Client: The target is a membrane-bound inhibitor of C-type lysozyme from Aurantimonadaceae. The site is a stretch of its strands and their adjoining loops, and the binder is a 70-residue minibinder.

Target sequence: MRRLYFRRWTPVRCLSVVGAMLVAIGGTPHAHSETVSLDLDGPVDRQSVAYECRASADAQPTSLSVEYLNMPTNNLAILPVEGSPRLFVSTLSASGAKYVSGEWVWWTKGPRGDLYSERRKESSETTVCRVTR

Starting binder: MRDLLRRLRRAIRRLPIRGGRYNRSEVIAAMARLGASDEAWDVFERADDEAAEQPGITWDEFLDLMERLA

Predicted starting complex, target first:
């Protein structure tokens, strides 16, 4: 799991302070990422897909990585929403593949994926994504 | 296109769930890894639309469909 705080640590400051001044060194902060084991039938196929996304027509593009976990009877997707990873579970869809996590929907069709909230449909825009690689 | 479909079939056959139902996320992942062109993605989208009318389509049947639409 990748840490989002790499840019906040500077070795130069630690080096400058070790001998004399600020002691902000309480060891490296640990990301509180926990491992969960799921007793589901395997085998598991794990695929990572990179997308380029726009939160609105005029927004700057951002990168999104979605991890798909496919099993005989279970299909999951893991992707960040509002800066935090969320687990999505597949659901029925007439077209494409739809995944849900609480109020959030990740809906793919071809190379396109749409991320939106069912609770905020009228007040928020759909984030529109397209596979880059 | 024929080279992409051949490579795609090979990639799909390595999946642990063989002979199973079509799963689009696995095809999407493989096409992305293989550097599929916009034309190839268009063929995939058309095949996926047709597959929605065929519940239980298999991997092999889906790839045959892509080949016919190419």

Consultant: The structures and outcomes we discuss are all computational estimates, not measurements. Each trial edits the template, meaning the best design so far.

Client: What does E45D do in the binder's third helix?

Consultant: Binder E45 rests against target G110 and P111. The edit is computed to be neutral, so the template stays. The aspartate touches target G110 and forms a salt bridge with K109, which may offset losing P111.

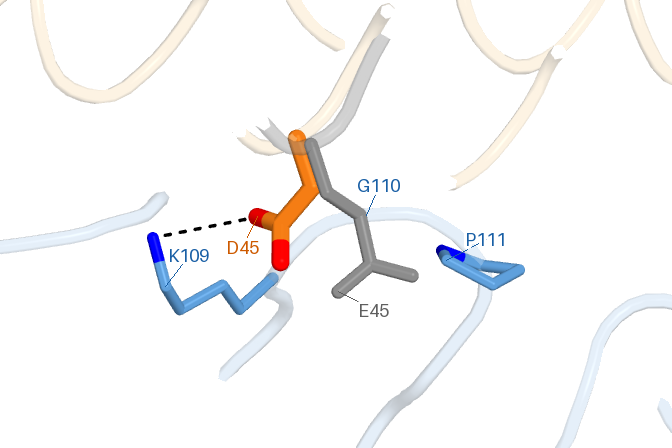
Binder edit E45D beside target K109, G110 and P111, with the old side chain gray, the new one orange and target residues blue. Each close-up shows one of several predicted models, with close polar atoms joined by dashes; the text follows the consensus of the predictions, so the two can differ.

Client: And W41I, in the same helix?

Consultant: Binder W41 lies against target G110, P111 and V131. Isoleucine is expected to hurt. No reliable pose emerges, but it probably cannot cover the surface that tryptophan's broad rings span.

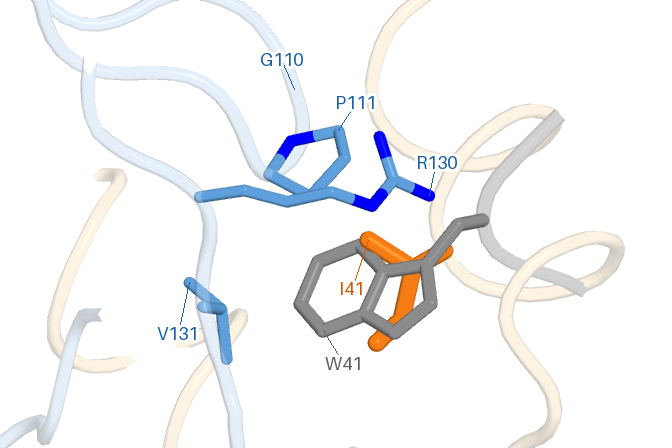
W41I laid onto the earlier design's pose, with target G110, P111, R130 and V131.

Client: What about E45F?

Consultant: This replaces the glutamate beside target G110 and P111, and is computed to be unfavorable. The binder's placement becomes uncertain. Since aspartate is tolerated, a bulky nonpolar ring may suit this spot near target K109 poorly.

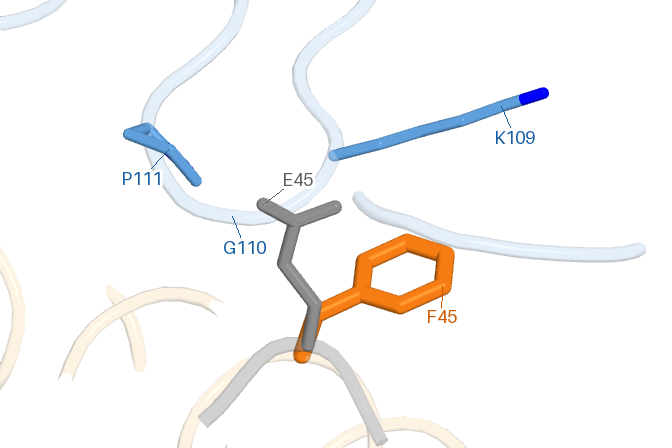
E45F with target K109, G110 and P111.

Client: How does I17V+D49A fare?

Consultant: Binder I17, in a loop, touches target P43 and M71, while D49 in the binder's third helix forms a salt bridge with target K109. The pair is expected to hurt and leaves no dependable pose. Neither edit can be blamed separately.

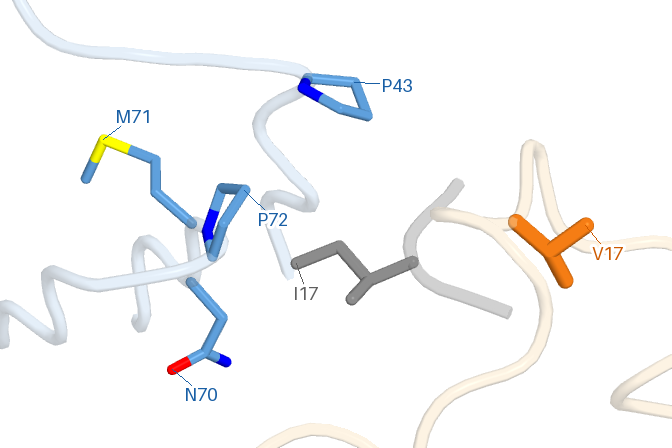
I17V with target P43, N70, M71 and P72.

Client: Suppose the edit is W41Q?

Consultant: Again this removes the tryptophan covering target G110, P111 and V131, and it is computed to be unfavorable. The pose is unresolved. With both a polar and a branched nonpolar replacement falling short, the large flat ring system seems to matter.

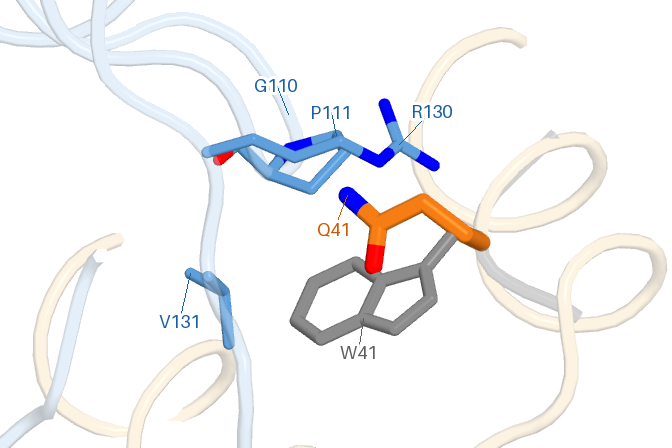
W41Q laid onto the earlier design's pose, beside target G110, P111, R130 and V131.

Client: What happens with L15D in the binder's loop?

Consultant: L15 leans on target D45. The edit is expected to help and enters the template. The aspartate has no lasting target contact; meanwhile, binder E45 leaves target P111 and binder D49 loses its salt bridge to target K109. These contacts do not explain the gain.

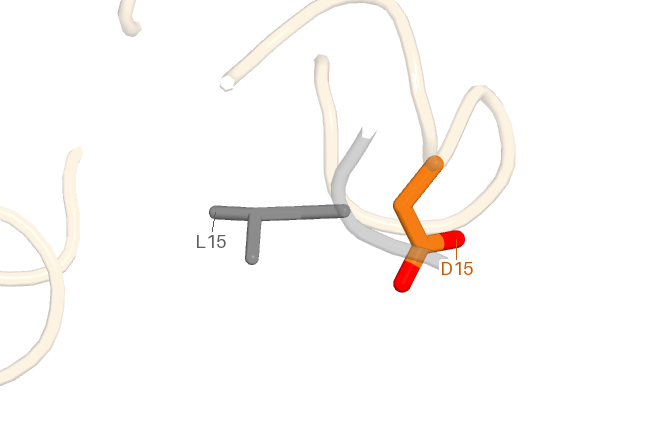
L15D with the old binder laid onto the new pose and no target residue close enough to draw.

Client: And F44V, in the third helix?

Consultant: Binder F44 sits against target G110. Valine is computed to be strongly unfavorable, with no trustworthy pose. Glycine leaves its backbone accessible to a flat ring, a fit that short, branched valine probably cannot reproduce.

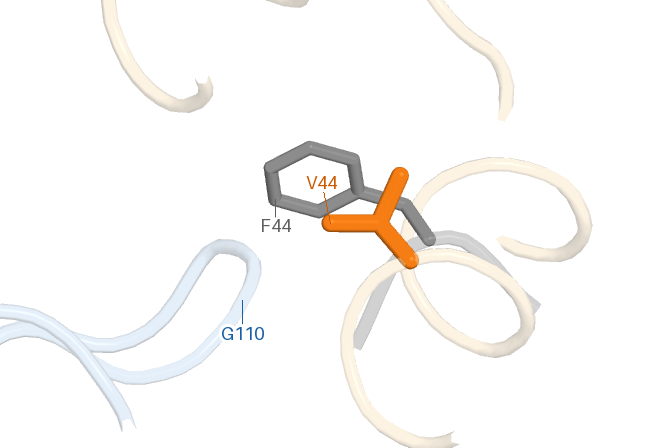
F44V beside target G110.

Client: What of F44W+D49N?

Consultant: Binder F44 meets target G110, and binder D49 now hydrogen-bonds to target S95. Together the edits are expected to hurt greatly, and the binder cannot be placed with confidence. Tryptophan may be too large here, although the asparagine could also contribute.

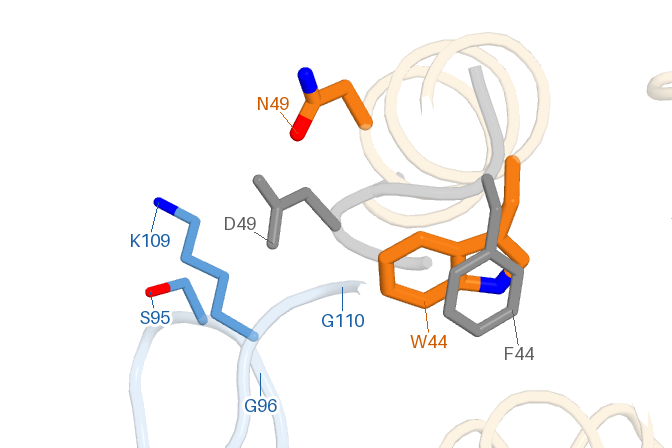
F44W+D49N with target S95, G96, K109 and G110.

Client: How about E26M in the second helix?

Consultant: Binder E26 touches target D45, putting negative charges close together. Methionine is computed to be unfavorable. It settles against target N70 instead, so removing the charge clash is apparently not enough.

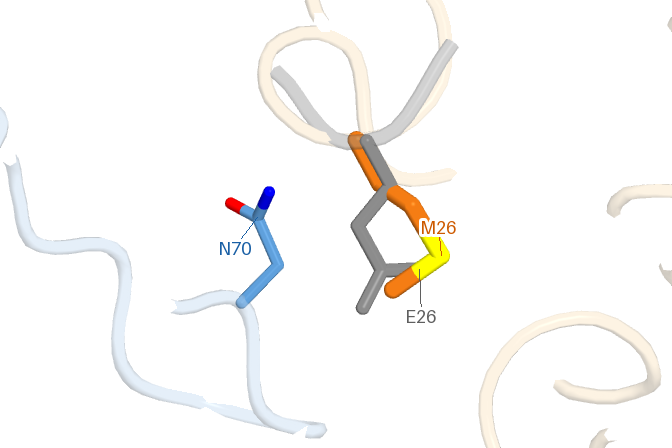
E26M near target N70, with the old binder laid onto the new pose.

Client: And R24W, at that helix's start?

Consultant: Binder R24 rests on target A97. This edit is expected to hurt. Tryptophan only grazes target G96, perhaps because its rigid rings fit less well than flexible arginine. Binder E45 regains target P111 and binder D49 its salt bridge to target K109, but these evidently do not compensate.

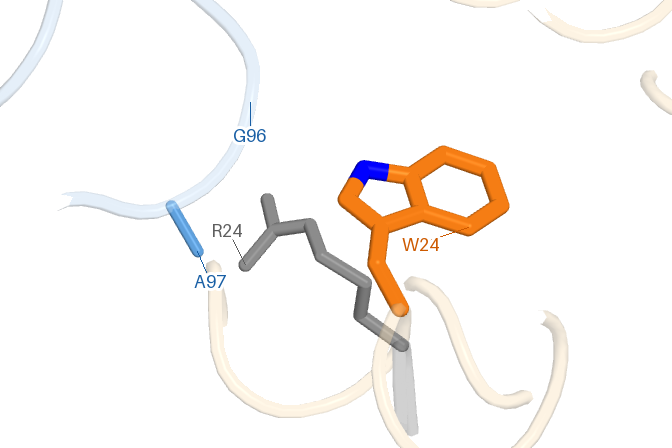
R24W with target G96 and A97.

Client: What does N23S do?

Consultant: Binder N23, in the loop just before the second helix, touches and hydrogen-bonds to target N70. Serine is computed to be favorable and is carried forward. It hydrogen-bonds to both target D45 and N70, while binder R33 gains a backbone hydrogen bond with target R133. The small hydroxyl side chain may fit better between its polar partners.

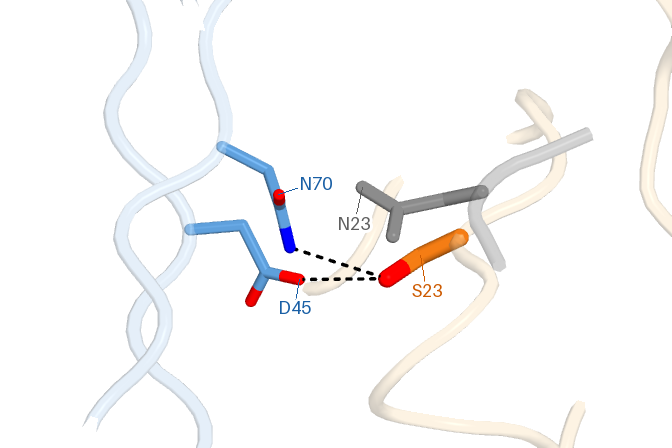
N23S with target D45 and N70.

Client: What comes of R33Q+E45W?

Consultant: Binder R33, in the second helix, has that bond with target R133, and binder E45 lies along target K109 and G110. The combination is computed to be strongly unfavorable and yields no reliable pose. It echoes E45F, suggesting that aromatic bulk is unwelcome there, though R33Q's share is unknown.

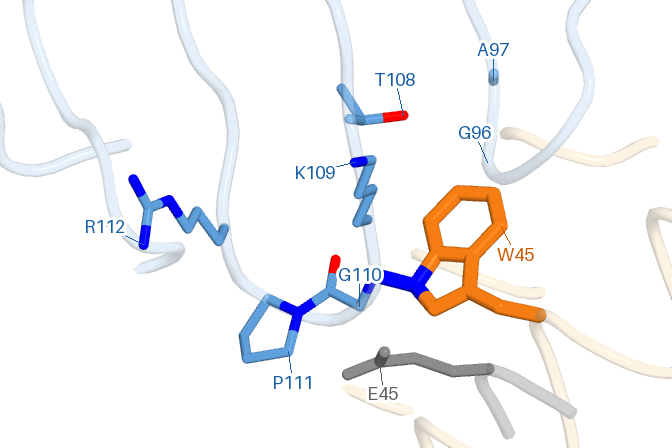
E45W with target G96, A97, T108, K109, G110, P111 and R112.

Client: And E26P?

Consultant: Binder E26 now touches target Q47 as well as the like-charged D45. Proline is expected to help and joins the template. It brushes target D45, Q47 and N70; binder S23 gains packing against N70, while binder R33 loses its bond with target R133. Methionine also removes the charge, so the benefit probably involves proline's compact shape or its rigidity, which a helix's first turn accommodates well.

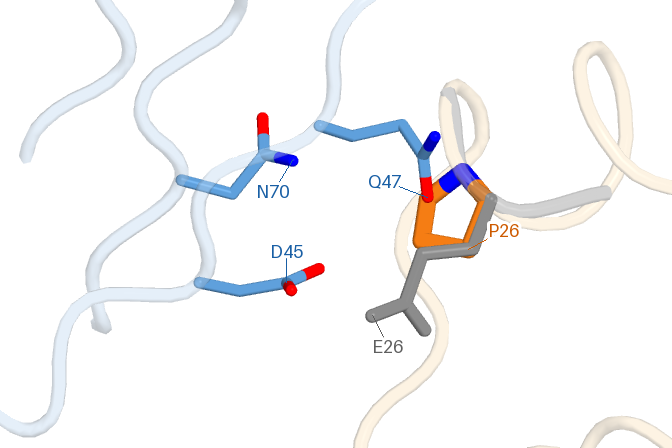
E26P with target D45, Q47 and N70.

Client: What about L4V in the first helix?

Consultant: Binder L4 has no persistent contact with the target. The edit is expected to make little difference and is not kept. Valine likewise stays off the interface, although binder R18 trades its salt bridge with target D45 for contact with target P43.

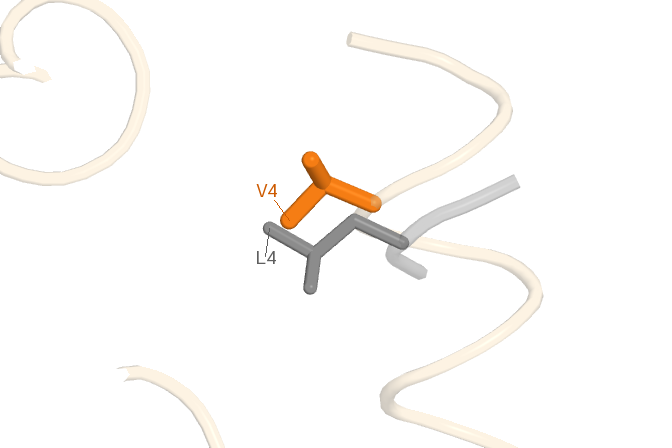
L4V, with no target residue near enough to draw.

Client: How does F44M turn out?

Consultant: It replaces the ring against target G110 and is expected to hurt badly. The pose is again uncertain. Methionine is nonpolar and flexible, so hydrophobicity alone seems no substitute for phenylalanine's shape.

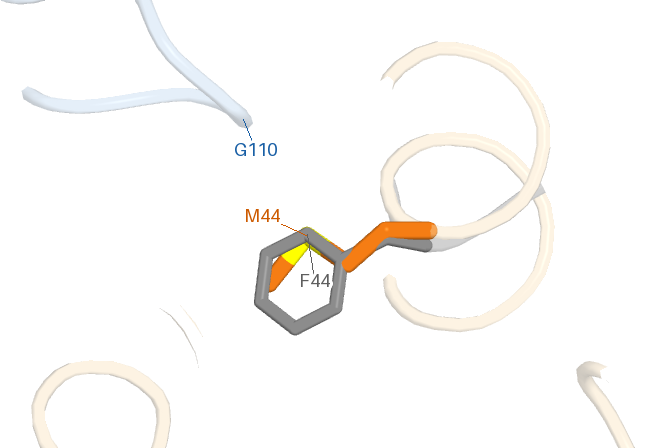
F44M beside target G110.

Client: And R18K+E45N?

Consultant: R18, in the binder's loop, forms a salt bridge with target D45, and binder E45 contacts target K109 and G110. The pair is computed to be neutral, leaving the template unchanged. Lysine finds no steady partner, while asparagine touches target K109 and hydrogen-bonds to G110's backbone. Binder D49 also loses its contacts with target S95 and G96. Gains and losses may cancel.

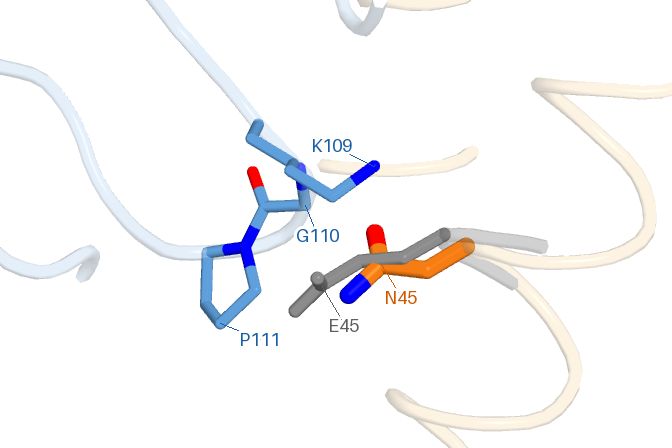
E45N with target K109, G110 and P111.

Client: What does I17G+W59Y do?

Consultant: Binder I17 only skims target P43, V44 and D45, and W59 in the binder's fourth helix has no stable target contact. The pair is computed to be favorable, and both edits are kept. Glycine makes no lasting contact, tyrosine lightly touches target D45, and binder R18 gains a hydrogen bond to target Q47. A more flexible loop might help R18 settle, but neither edit can take the credit alone.

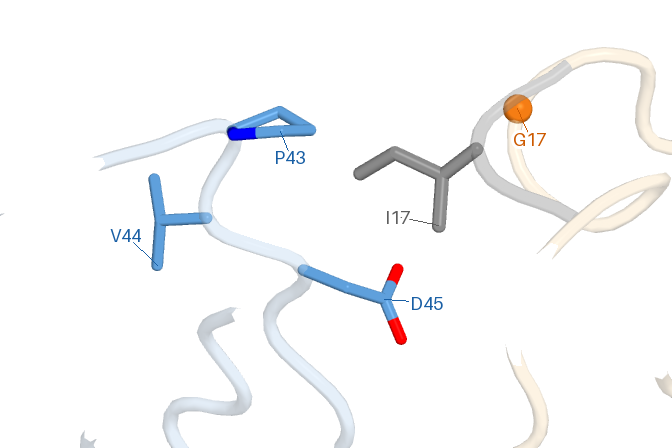
I17G with target P43, V44 and D45.

Client: Which design is best overall?

Consultant: The one carrying L15D+I17G+N23S+E26P+W59Y. It is computed to be far more favorable than the start, with a confidently predicted interface.

Final binder: MRDLLRRLRRAIRRDPGRGGRYSRSPVIAAMARLGASDEAWDVFERADDEAAEQPGITYDEFLDLMERLA

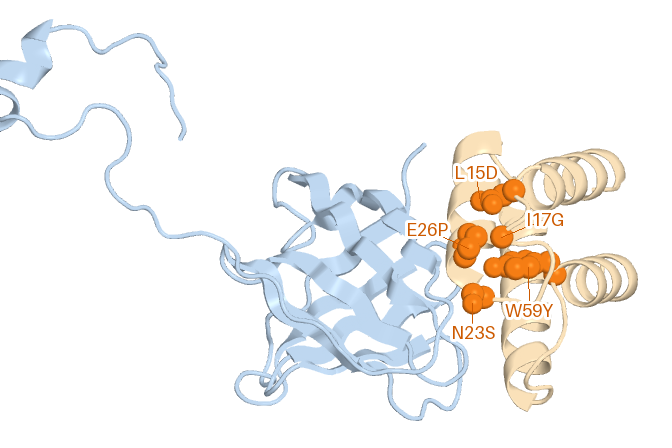
The whole final complex, with the target pale blue, the binder pale orange and side chains that differ from the start as orange spheres.

Client: So what does this target want from a binder?

Consultant: The predictions favor aromatic rings against the target's G110 region: binder W41, which also covers target P111 and V131, and especially binder F44. Around them, acidic side chains meet basic ones, with binder D38 pairing with target R130 and binder E45 with target R112. Binder D49 lies against target S95 and G96.

Near target D45, Q47 and N70, they favor compact binder residues, namely polar S23 and S25 and rigid P26, with binder R18 reaching in to D45 and Q47. Binder R24 is preferred over tryptophan beside target A97. The roles of binder S25 and D38 rest on modelled contacts alone, and the preference for aspartate at binder position 15 remains unexplained.

The predictions argue against replacing binder W41 or F44, using methionine at binder position 26, or putting an aromatic ring at binder position 45, where an acidic or small polar side chain appears to fit.